The target is a bacterial DUF2007 domain-containing protein.

Target sequence: MRYCPSTRIDYDDDVDECVVGGGPLVEGSAREMFEDIPEDAWVELDLVSTLTHATHIVEALDEISIPCYIEAMYSGDVKVGYTANILVPDNMFEDALEVQQSLPAPVDDDDFFIDPDNDDF

Its binding site includes a helix bearing T52, H53, H56, E59 and E63, a hydrophobic patch around V78 and Y82, and a long C-terminal loop in which prolines and phenylalanines lie among aspartates. The starting design is a 68-residue minibinder that meets this site with two helices.

Starting sequence: NPMSEAQREFMLNALEGNYRYEKIFYNWLQERIRESGGEERRRLERKLRRVKRMLRRLYRMIRFLRAQ

Folding the sequences together gives this model.
């Protein structure tokens, strides 16, 4: 297992670079950044469909000092790709859930691929 | 051969999904900024610039893989 320190995403051993941030990976799990939290205190907050969605939830939780990290999950289906499981301490679950629910939900819109430097972006 | 067709399709699906949500988040941030002021607004504006840089990177990576 390897993780990206900047995004706090845990990956399988066959991943060489952070998919979201492109930075180097470190051996172990991102939960090692939180040595004060027992391994059995981590609970699943939510499973989201993209790594980018998960990173924004983690950033929001970090802004209010809730420890959190992401497990990148590959279902084995190439067309699904990675989903993301978000983990938080069990005693902060309700506060974390409120933060997660404050962020925008994914929308199925087929035509979002516009050059960010285009005036119509 | 650095990437198989299956690996390329897998990576494109992931990057396109990431791009789509990032754009939703960018639009959401713009709305939050319109409703904000002072120090909070400045913090959100810095975040918006970071998000747009990520969108540019994702856009270029997707275009690169589509051209393969």
């Amino acid at each position: 297992m390897r993780y990206c320190p900047s995004t706090r995403i845990d990956y399988d051993d066959d991943v060489d670079e952070c998919v979201v941030g492109g930075g180097p990976l470190v051996e172990g799990s991102a939960r090692e950044m939180f040595e004060d939290i027992p391994e059995d205190a981590w609970v699943e907050l939510d499973l989201v469909s993209t790594l980018t969605h998960a990173t924004h939830i983690v950033e929001a939780l970090d802004e209010i000092s809730i420890p959190c990290y992401i497990e990148a999950m590959y279902s084995g289906d190439v067309k699904v790709g990675y989903t993301a499981n978000i983990l938080v301490p069990d005693n902060m679950f309700e506060d974390a859930l409120e933060v997660q629910q404050s962020l925008p939900a994914p929308v199925d819109d087929d035509d979002f691929f516009i050059d960010p430097d285009n005036d119509d972006f | 051969n650095p990437m198989s067709e299956a690996q390329r399709e897998f990576m494109l699906n992931a990057l396109e999904g990431n791009y789509r949500y990032e754009k939703i988040f960018y639009n959401w941030l713009q709305e939050r900024i319109r409703e904000s002021g002072g120090e909070e607004r400045r913090r959100l504006e810095r975040k918006l610039r970071r998000v747009k840089r990520m969108l540019r990177r994702l856009y270029r990576m997707i275009r690169f893989l589509r051209a393969q």

All structures, and all gains, losses and ties in binding, are computed rather than measured. Each mutant is made from the best design so far, called the parent, and replaces it only by improving on it.

## Mutant 1: A6P/I24T/R32K

In binder helix 1, A6 grazes target V78, I24 rests against target P104, P106 and V107, and R32 has no lasting contact. The binder carrying A6P/I24T/R32K is predicted to roughly match the parent, which stays. The smaller T24 keeps only target P104, while binder E16 and R20 gain contacts with target F112 and D108, respectively, perhaps compensating.

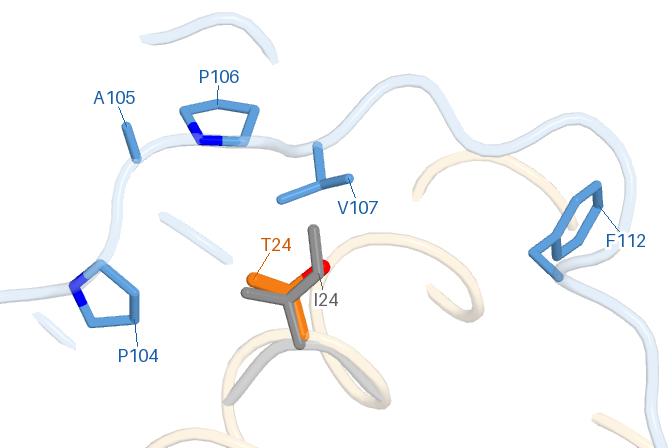
I24T, with the old side chain gray, the new one orange, and target residues including P104, P106 and V107 blue. Only one of the repeated predictions is pictured each time, with dashes for its possible hydrogen bonds; the description keeps to bonds found in a majority of the models.

## Mutant 2: K47R

K47, in binder helix 2, forms a salt bridge with target E63. K47R destabilizes the modelled complex. Arginine pairs with both E59 and E63 of the target, while binder E22 loses its packing against target T52. These contacts do not clearly explain the decline.

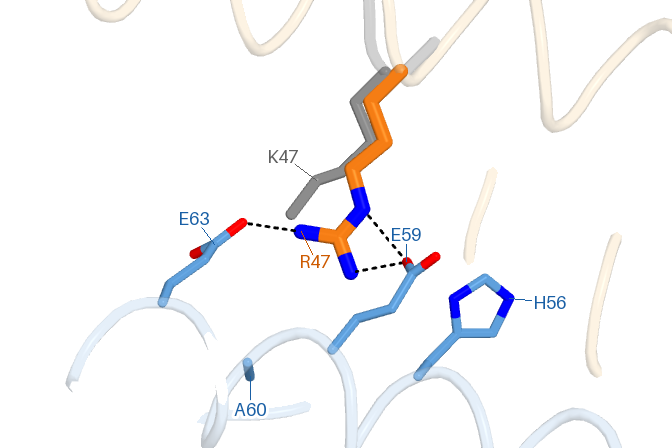
K47R beside target H56, E59, A60 and E63.

## Mutant 3: L15V/W28K

In binder helix 1, L15 makes no stable contact and W28 covers target L103 and P104. The L15V/W28K mutant is expected to bind far less tightly than the parent. K28 retains only target P104, and binder Y21 stops packing against that proline. Lysine probably cannot replace a broad ring on this nonpolar surface, although valine's low helix propensity may contribute.

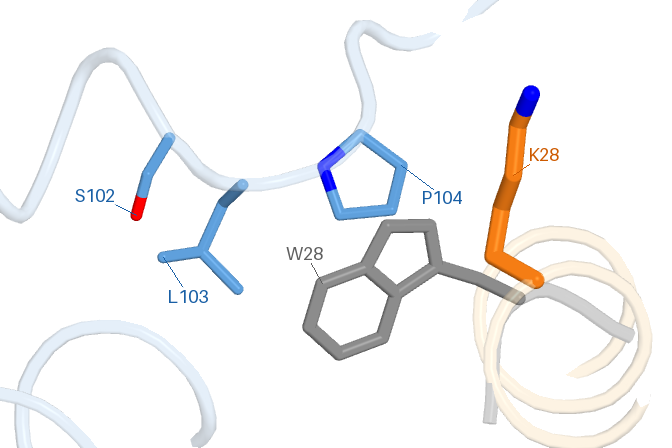
W28K beside target S102, L103 and P104.

## Mutant 4: A14V/K23R

Binder A14 has no steady partner, while K23, also in helix 1, lies against target F112 and F121. Predicted binding is enhanced by A14V/K23R, and this mutant becomes the parent. V14 brushes target V19, G81 and Y82. R23 hydrogen-bonds to the target backbone at D111 and F112 and adds packing against I114. Its guanidinium group plausibly secures the loop through backbone carbonyls, but neither substitution is tested alone.

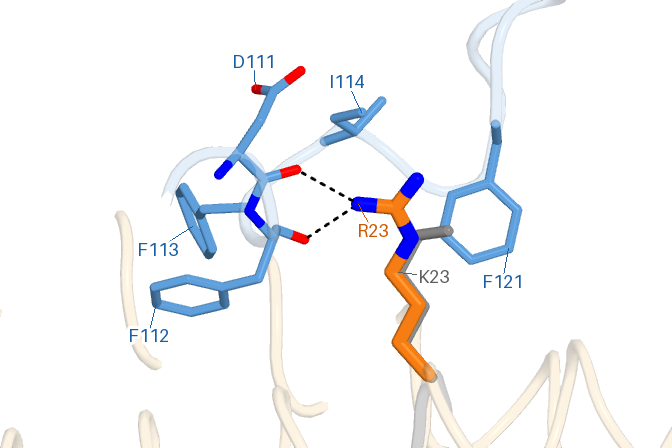
K23R beside target D111, F112, I114 and F121.

## Mutant 5: F10A/R56Q

F10, in binder helix 1, nestles among target Y74, V78, G81 and Y82. R56, in helix 2, touches target P116 and forms a salt bridge with D117. Per the model, F10A/R56Q probably impairs recognition. A10 only just reaches target V78, and Q56 exchanges the salt bridge for a hydrogen bond. Either the vacated hydrophobic patch or the lost charge pair could be responsible.

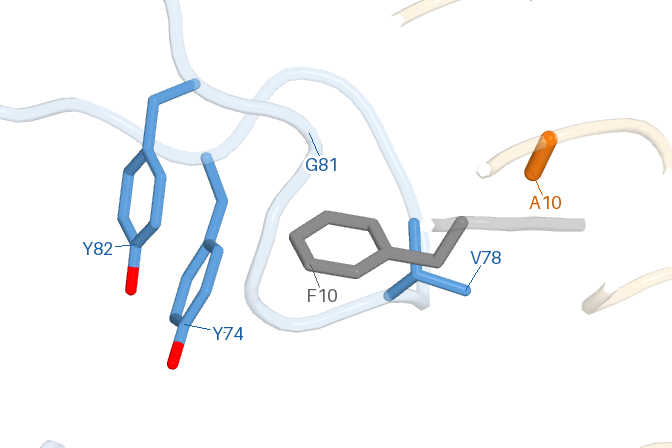
F10A beside target Y74, V78, G81 and Y82.

## Mutant 6: V14I/F25N/R50S

Binder V14 skims target V19, G81 and Y82, F25 in helix 1 contacts target H56 and P104, and R50 in helix 2 pairs with target E59. Should the binder carry V14I/F25N/R50S, its predicted affinity falls sharply. No reliable bound structure emerges, so the new contacts are unknown. Removing aromatic packing and a salt bridge together is a likely cause.

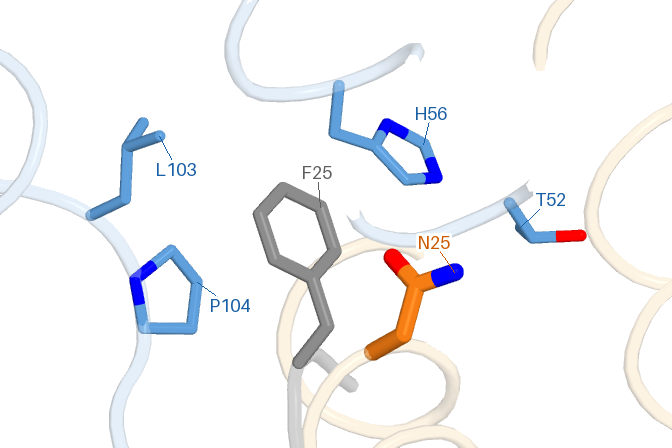
F25N with target T52, H56, L103 and P104.

## Mutant 7: M54L

M54, in binder helix 2, lightly contacts target V20. The binder carrying M54L is predicted to underperform the parent. Leucine makes no persistent contact, and binder F10 loses target G81. The branched side chain may lack methionine's reach, though so marginal a contact is a weak explanation.

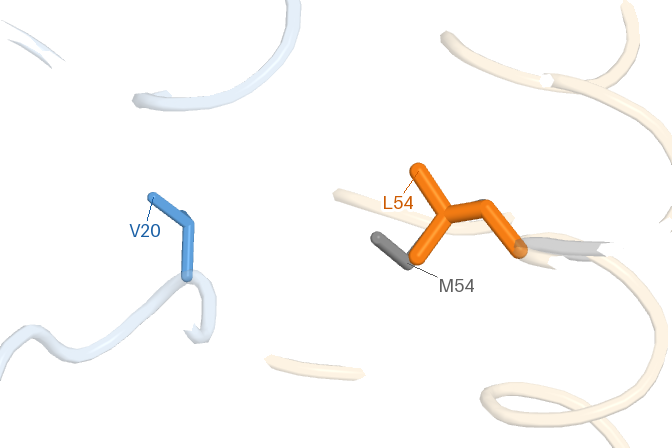
M54L near target V20.

## Mutant 8: N18I/R20F/R57Y

In binder helix 1, N18 hydrogen-bonds to target T52, while R20 bonds to the backbone of target D109 and leans on F112. Binder R57, in helix 2, grazes target V20 and G21. N18I/R20F/R57Y greatly destabilizes the computed complex, leaving the binder's placement uncertain. Isoleucine and phenylalanine cannot make the original side-chain hydrogen bonds, which may explain the loss.

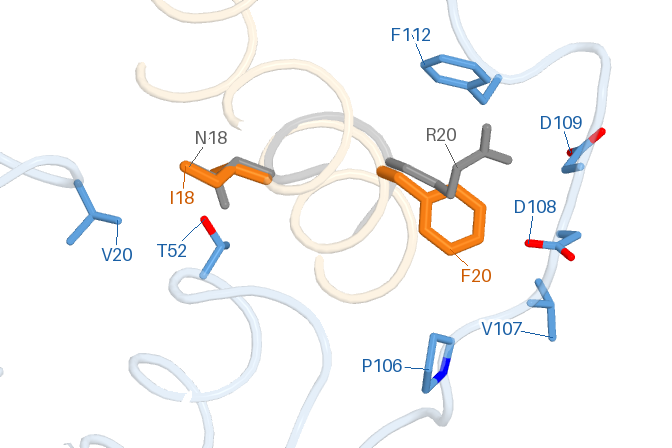
R20F and N18I laid onto the earlier design's pose, with target T52, D109 and F112.

## Mutant 9: N13H/Y21F/R66P

Binder N13 contacts target V78 and K79, and R66, late in helix 2, contacts target F113. Y21, in helix 1, sits among target T52, H53, H56, P104 and P106, hydrogen-bonding to H53 and the P104 backbone. The N13H/Y21F/R66P mutant is expected to bind much less tightly than the parent, and it yields no dependable pose. The missing tyrosine hydroxyl may matter, but proline could also disrupt helix 2, and the three effects cannot be separated.

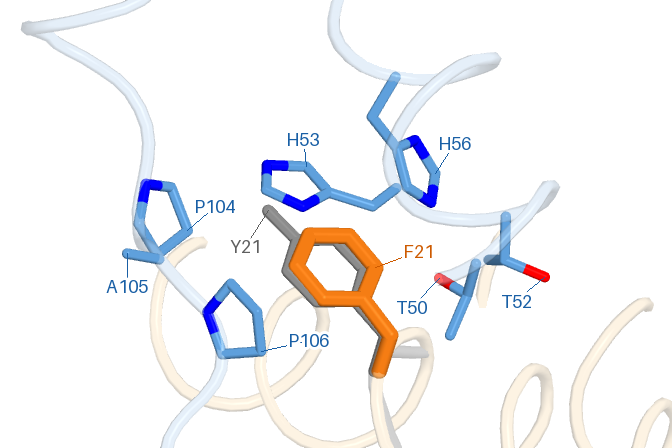
Y21F with target H53, H56, P104 and P106.

## Mutant 10: N18D/K47R/M61K

In this parent, binder N18 hydrogen-bonds to target T52, K47 reaches both target E59 and E63, and M61 in helix 2 has no regular partner. Computed binding is enhanced by N18D/K47R/M61K, and all three substitutions carry forward.

D18 hydrogen-bonds to the backbone of target L51 and T52, R47 keeps both salt bridges, and K61 remains unengaged. Because L51 and T52 begin a target helix, where backbone NH groups lack their usual partners, a carboxylate probably suits this spot.

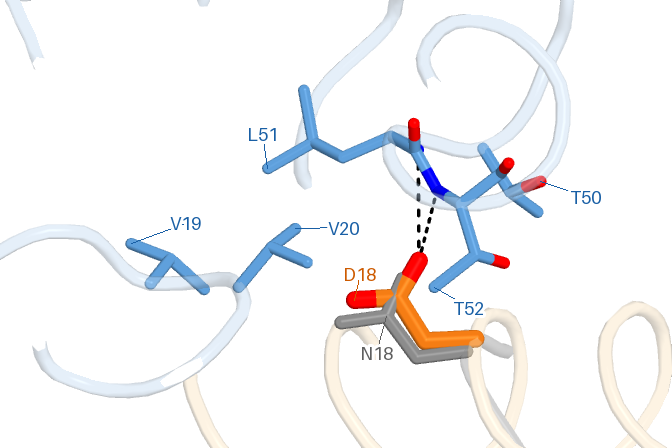
N18D beside target T50, L51 and T52.

## Mutant 11: Y21R

Binder Y21 now contacts target H53, H56, P104 and P106 and keeps its bond to the P104 backbone. Per the model, Y21R probably impairs recognition severely. The binder can no longer be placed with confidence. This single substitution shows the position's importance, and suggests that a flexible, charged side chain cannot replace the ring between the target's helix and loop.

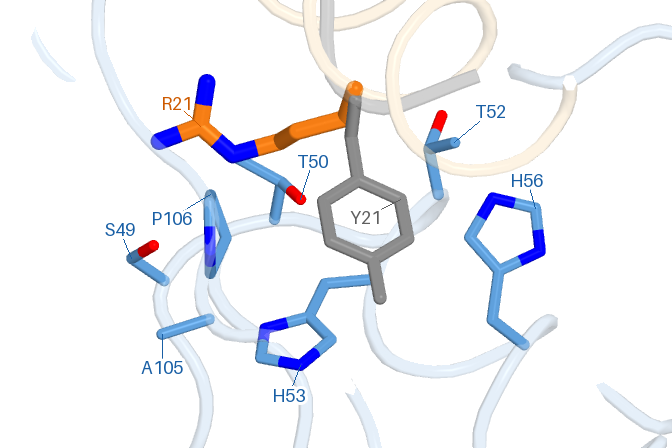
Y21R with target T52, H53, H56 and P106.

## Mutant 12: A6W/Y21S/Y26L

Along binder helix 1, A6 brushes target V78, Y21 lies between the target's histidines and prolines, and Y26 contacts target F121. With A6W/Y21S/Y26L, affinity is predicted to drop steeply, and no trustworthy pose results. Losing the ring at position 21 is again a plausible cause, although the other substitutions may contribute.

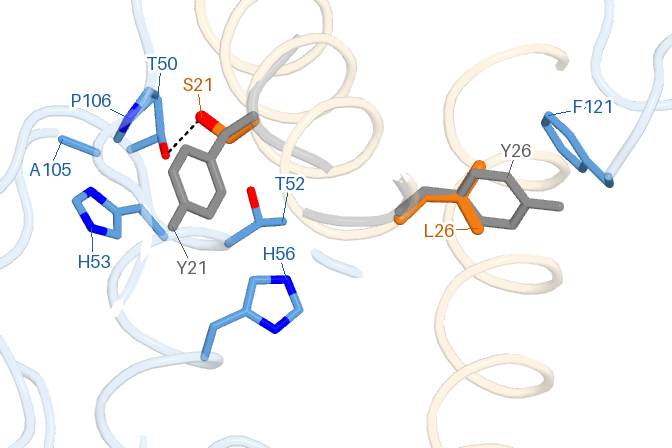
Y21S and Y26L with target H53, H56, P106 and F121.

## Mutant 13: D18Y/R23L/Y26F

Binder D18 bonds to the target backbone at L51 and T52, R23 does so at D111 and F112, and Y26 rests on target F121. The binder carrying D18Y/R23L/Y26F is predicted to fall far short of the parent. Y18 spreads over target V19, V20 and T50 through T52, L23 contacts target F112 and F121, and F26 preserves the old packing. The hydrogen bonds at both 18 and 23 disappear, and nonpolar contact apparently does not make up for them.

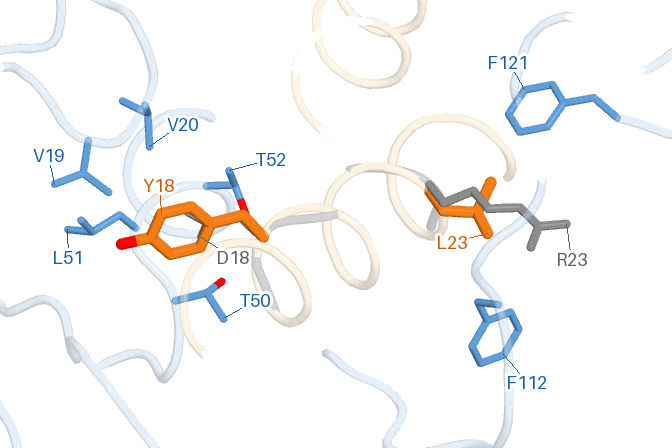
D18Y and R23L with target L51, T52, F112 and F121.

## Mutant 14: I24M/V51H

Binder I24 fits against target P104, P106 and V107, while V51 in helix 2 just reaches target H56. I24M/V51H strongly destabilizes the modelled complex. M24 shifts to target A105 and P106, H51 grazes target H56 and E59, and binder V14 and D18 each lose some contacts. Since threonine is tolerated at 24 in mutant 1, added length or bulk at either position may be displacing the binder.

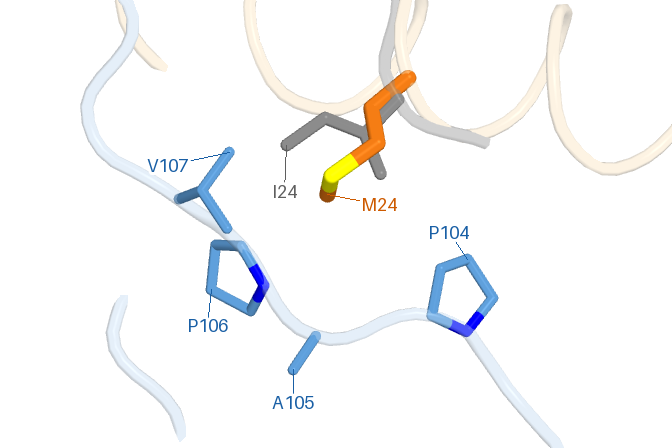
I24M beside target P104, A105, P106 and V107.

## Mutant 15: D18N

Binder D18 engages the backbone of target L51 and T52, and D18N restores the starting residue. This mutant is expected to bind less tightly than the parent. Asparagine still bonds to target T52 but loses L51. The reversion isolates a benefit from aspartate, supporting the inference that the start of this target helix favors a negative charge.

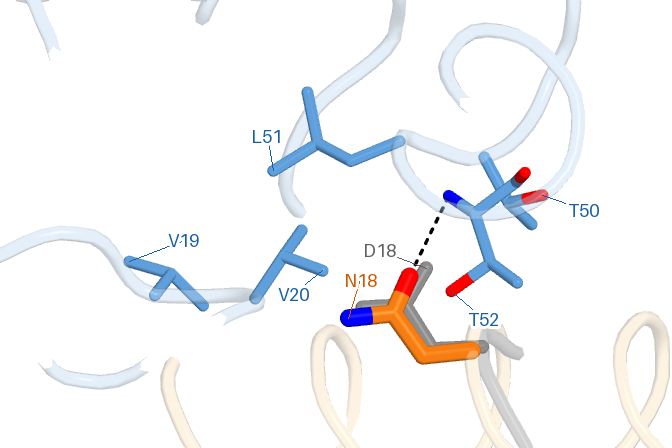
D18N beside target T50, L51 and T52.

## Mutant 16: Y59F

Y59, in binder helix 2, lies along target F113, I114, D115 and P116. Predicted binding is essentially unaffected by Y59F, so the parent keeps tyrosine. Phenylalanine preserves the same contacts, suggesting that the ring does the work here and the hydroxyl is dispensable.

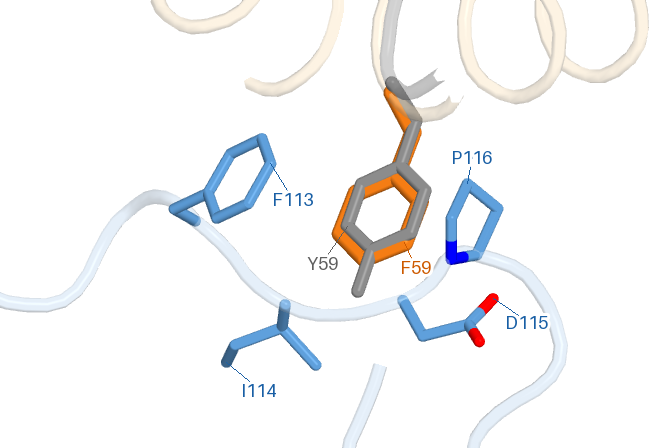
Y59F beside target F113, I114, D115 and P116.

## Mutant 17: R57W

Binder R57 now touches target G21 and hydrogen-bonds to its backbone. Per the model, R57W probably enhances recognition, and this mutant becomes the parent. W57 lies over target G21 and G22, and binder K61 gains a salt bridge with target E17. Glycines leave the backbone accessible to a flat indole ring, and that packing, with the new charge pair, may outweigh the lost hydrogen bond.

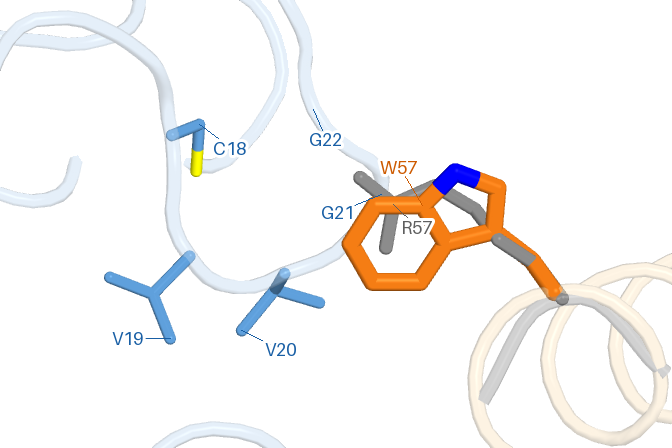
R57W beside target V19, V20, G21 and G22.

## Mutant 18: L15Y/Y26E/M54L

Binder L15 skims target V19, Y26 contacts target F121, and M54 now sits against target V20 and G21. Should the binder carry L15Y/Y26E/M54L, its predicted affinity holds about steady, so the parent stays. Y15 and W57 gain packing against target V19, while L54 keeps only target V20. E26 gives up target F121 and approaches the like-charged D120, and binder Y19 loses its contacts with target F112 through I114. The gains may offset the losses.

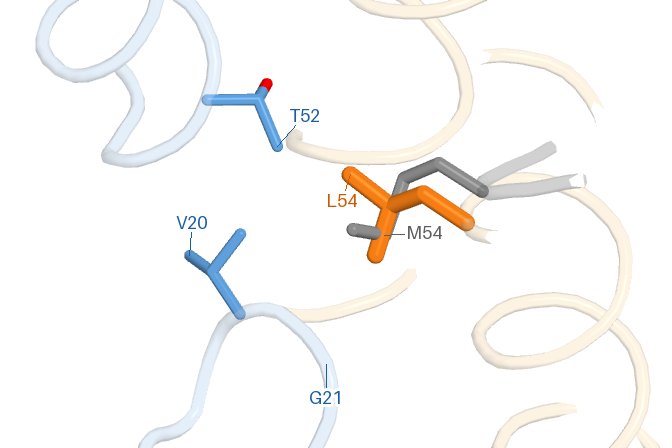
M54L near target V20, G21 and T52.

## The final design

The best design is mutant 17, which carries A14V/N18D/K23R/K47R/R57W/M61K relative to the start. It is predicted to bind far better than the starting design, and its interface is modelled with confidence.

Final sequence: NPMSEAQREFMLNVLEGDYRYERIFYNWLQERIRESGGEERRRLERRLRRVKRMLRWLYRKIRFLRAQ

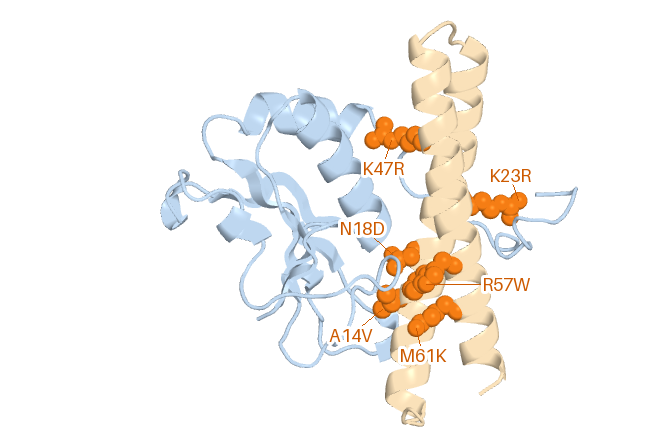
The final complex, with the target pale blue, the binder pale orange, and side chains that differ from the start as orange spheres.

## What the target wants

The predictions favor a binder that combines aromatic packing with hydrogen bonds to exposed target backbone. Single substitutions give the clearest evidence: tyrosine at 21 between the target's histidines and prolines, aspartate at 18 at the start of the target helix, and tryptophan at 57 over target G21 and G22. At 59, either tyrosine or phenylalanine serves.

Combined substitutions suggest, less directly, keeping binder F10, F25 and W28 aromatic, position 24 compact, and arginine at 23 to engage the target's C-terminal loop. Binder R47, R50, R56 and K61 complement acidic target residues, but an extra salt bridge does not guarantee a gain, since K47R alone lowers predicted binding. Methionine is preferred to leucine at 54 when that change is tested alone.

The predictions disfavor removing the ring at 21, trading the hydrogen bonds at 18 and 23 for nonpolar bulk, enlarging 24 and 51 together, and placing small or polar side chains at 10, 25 or 28.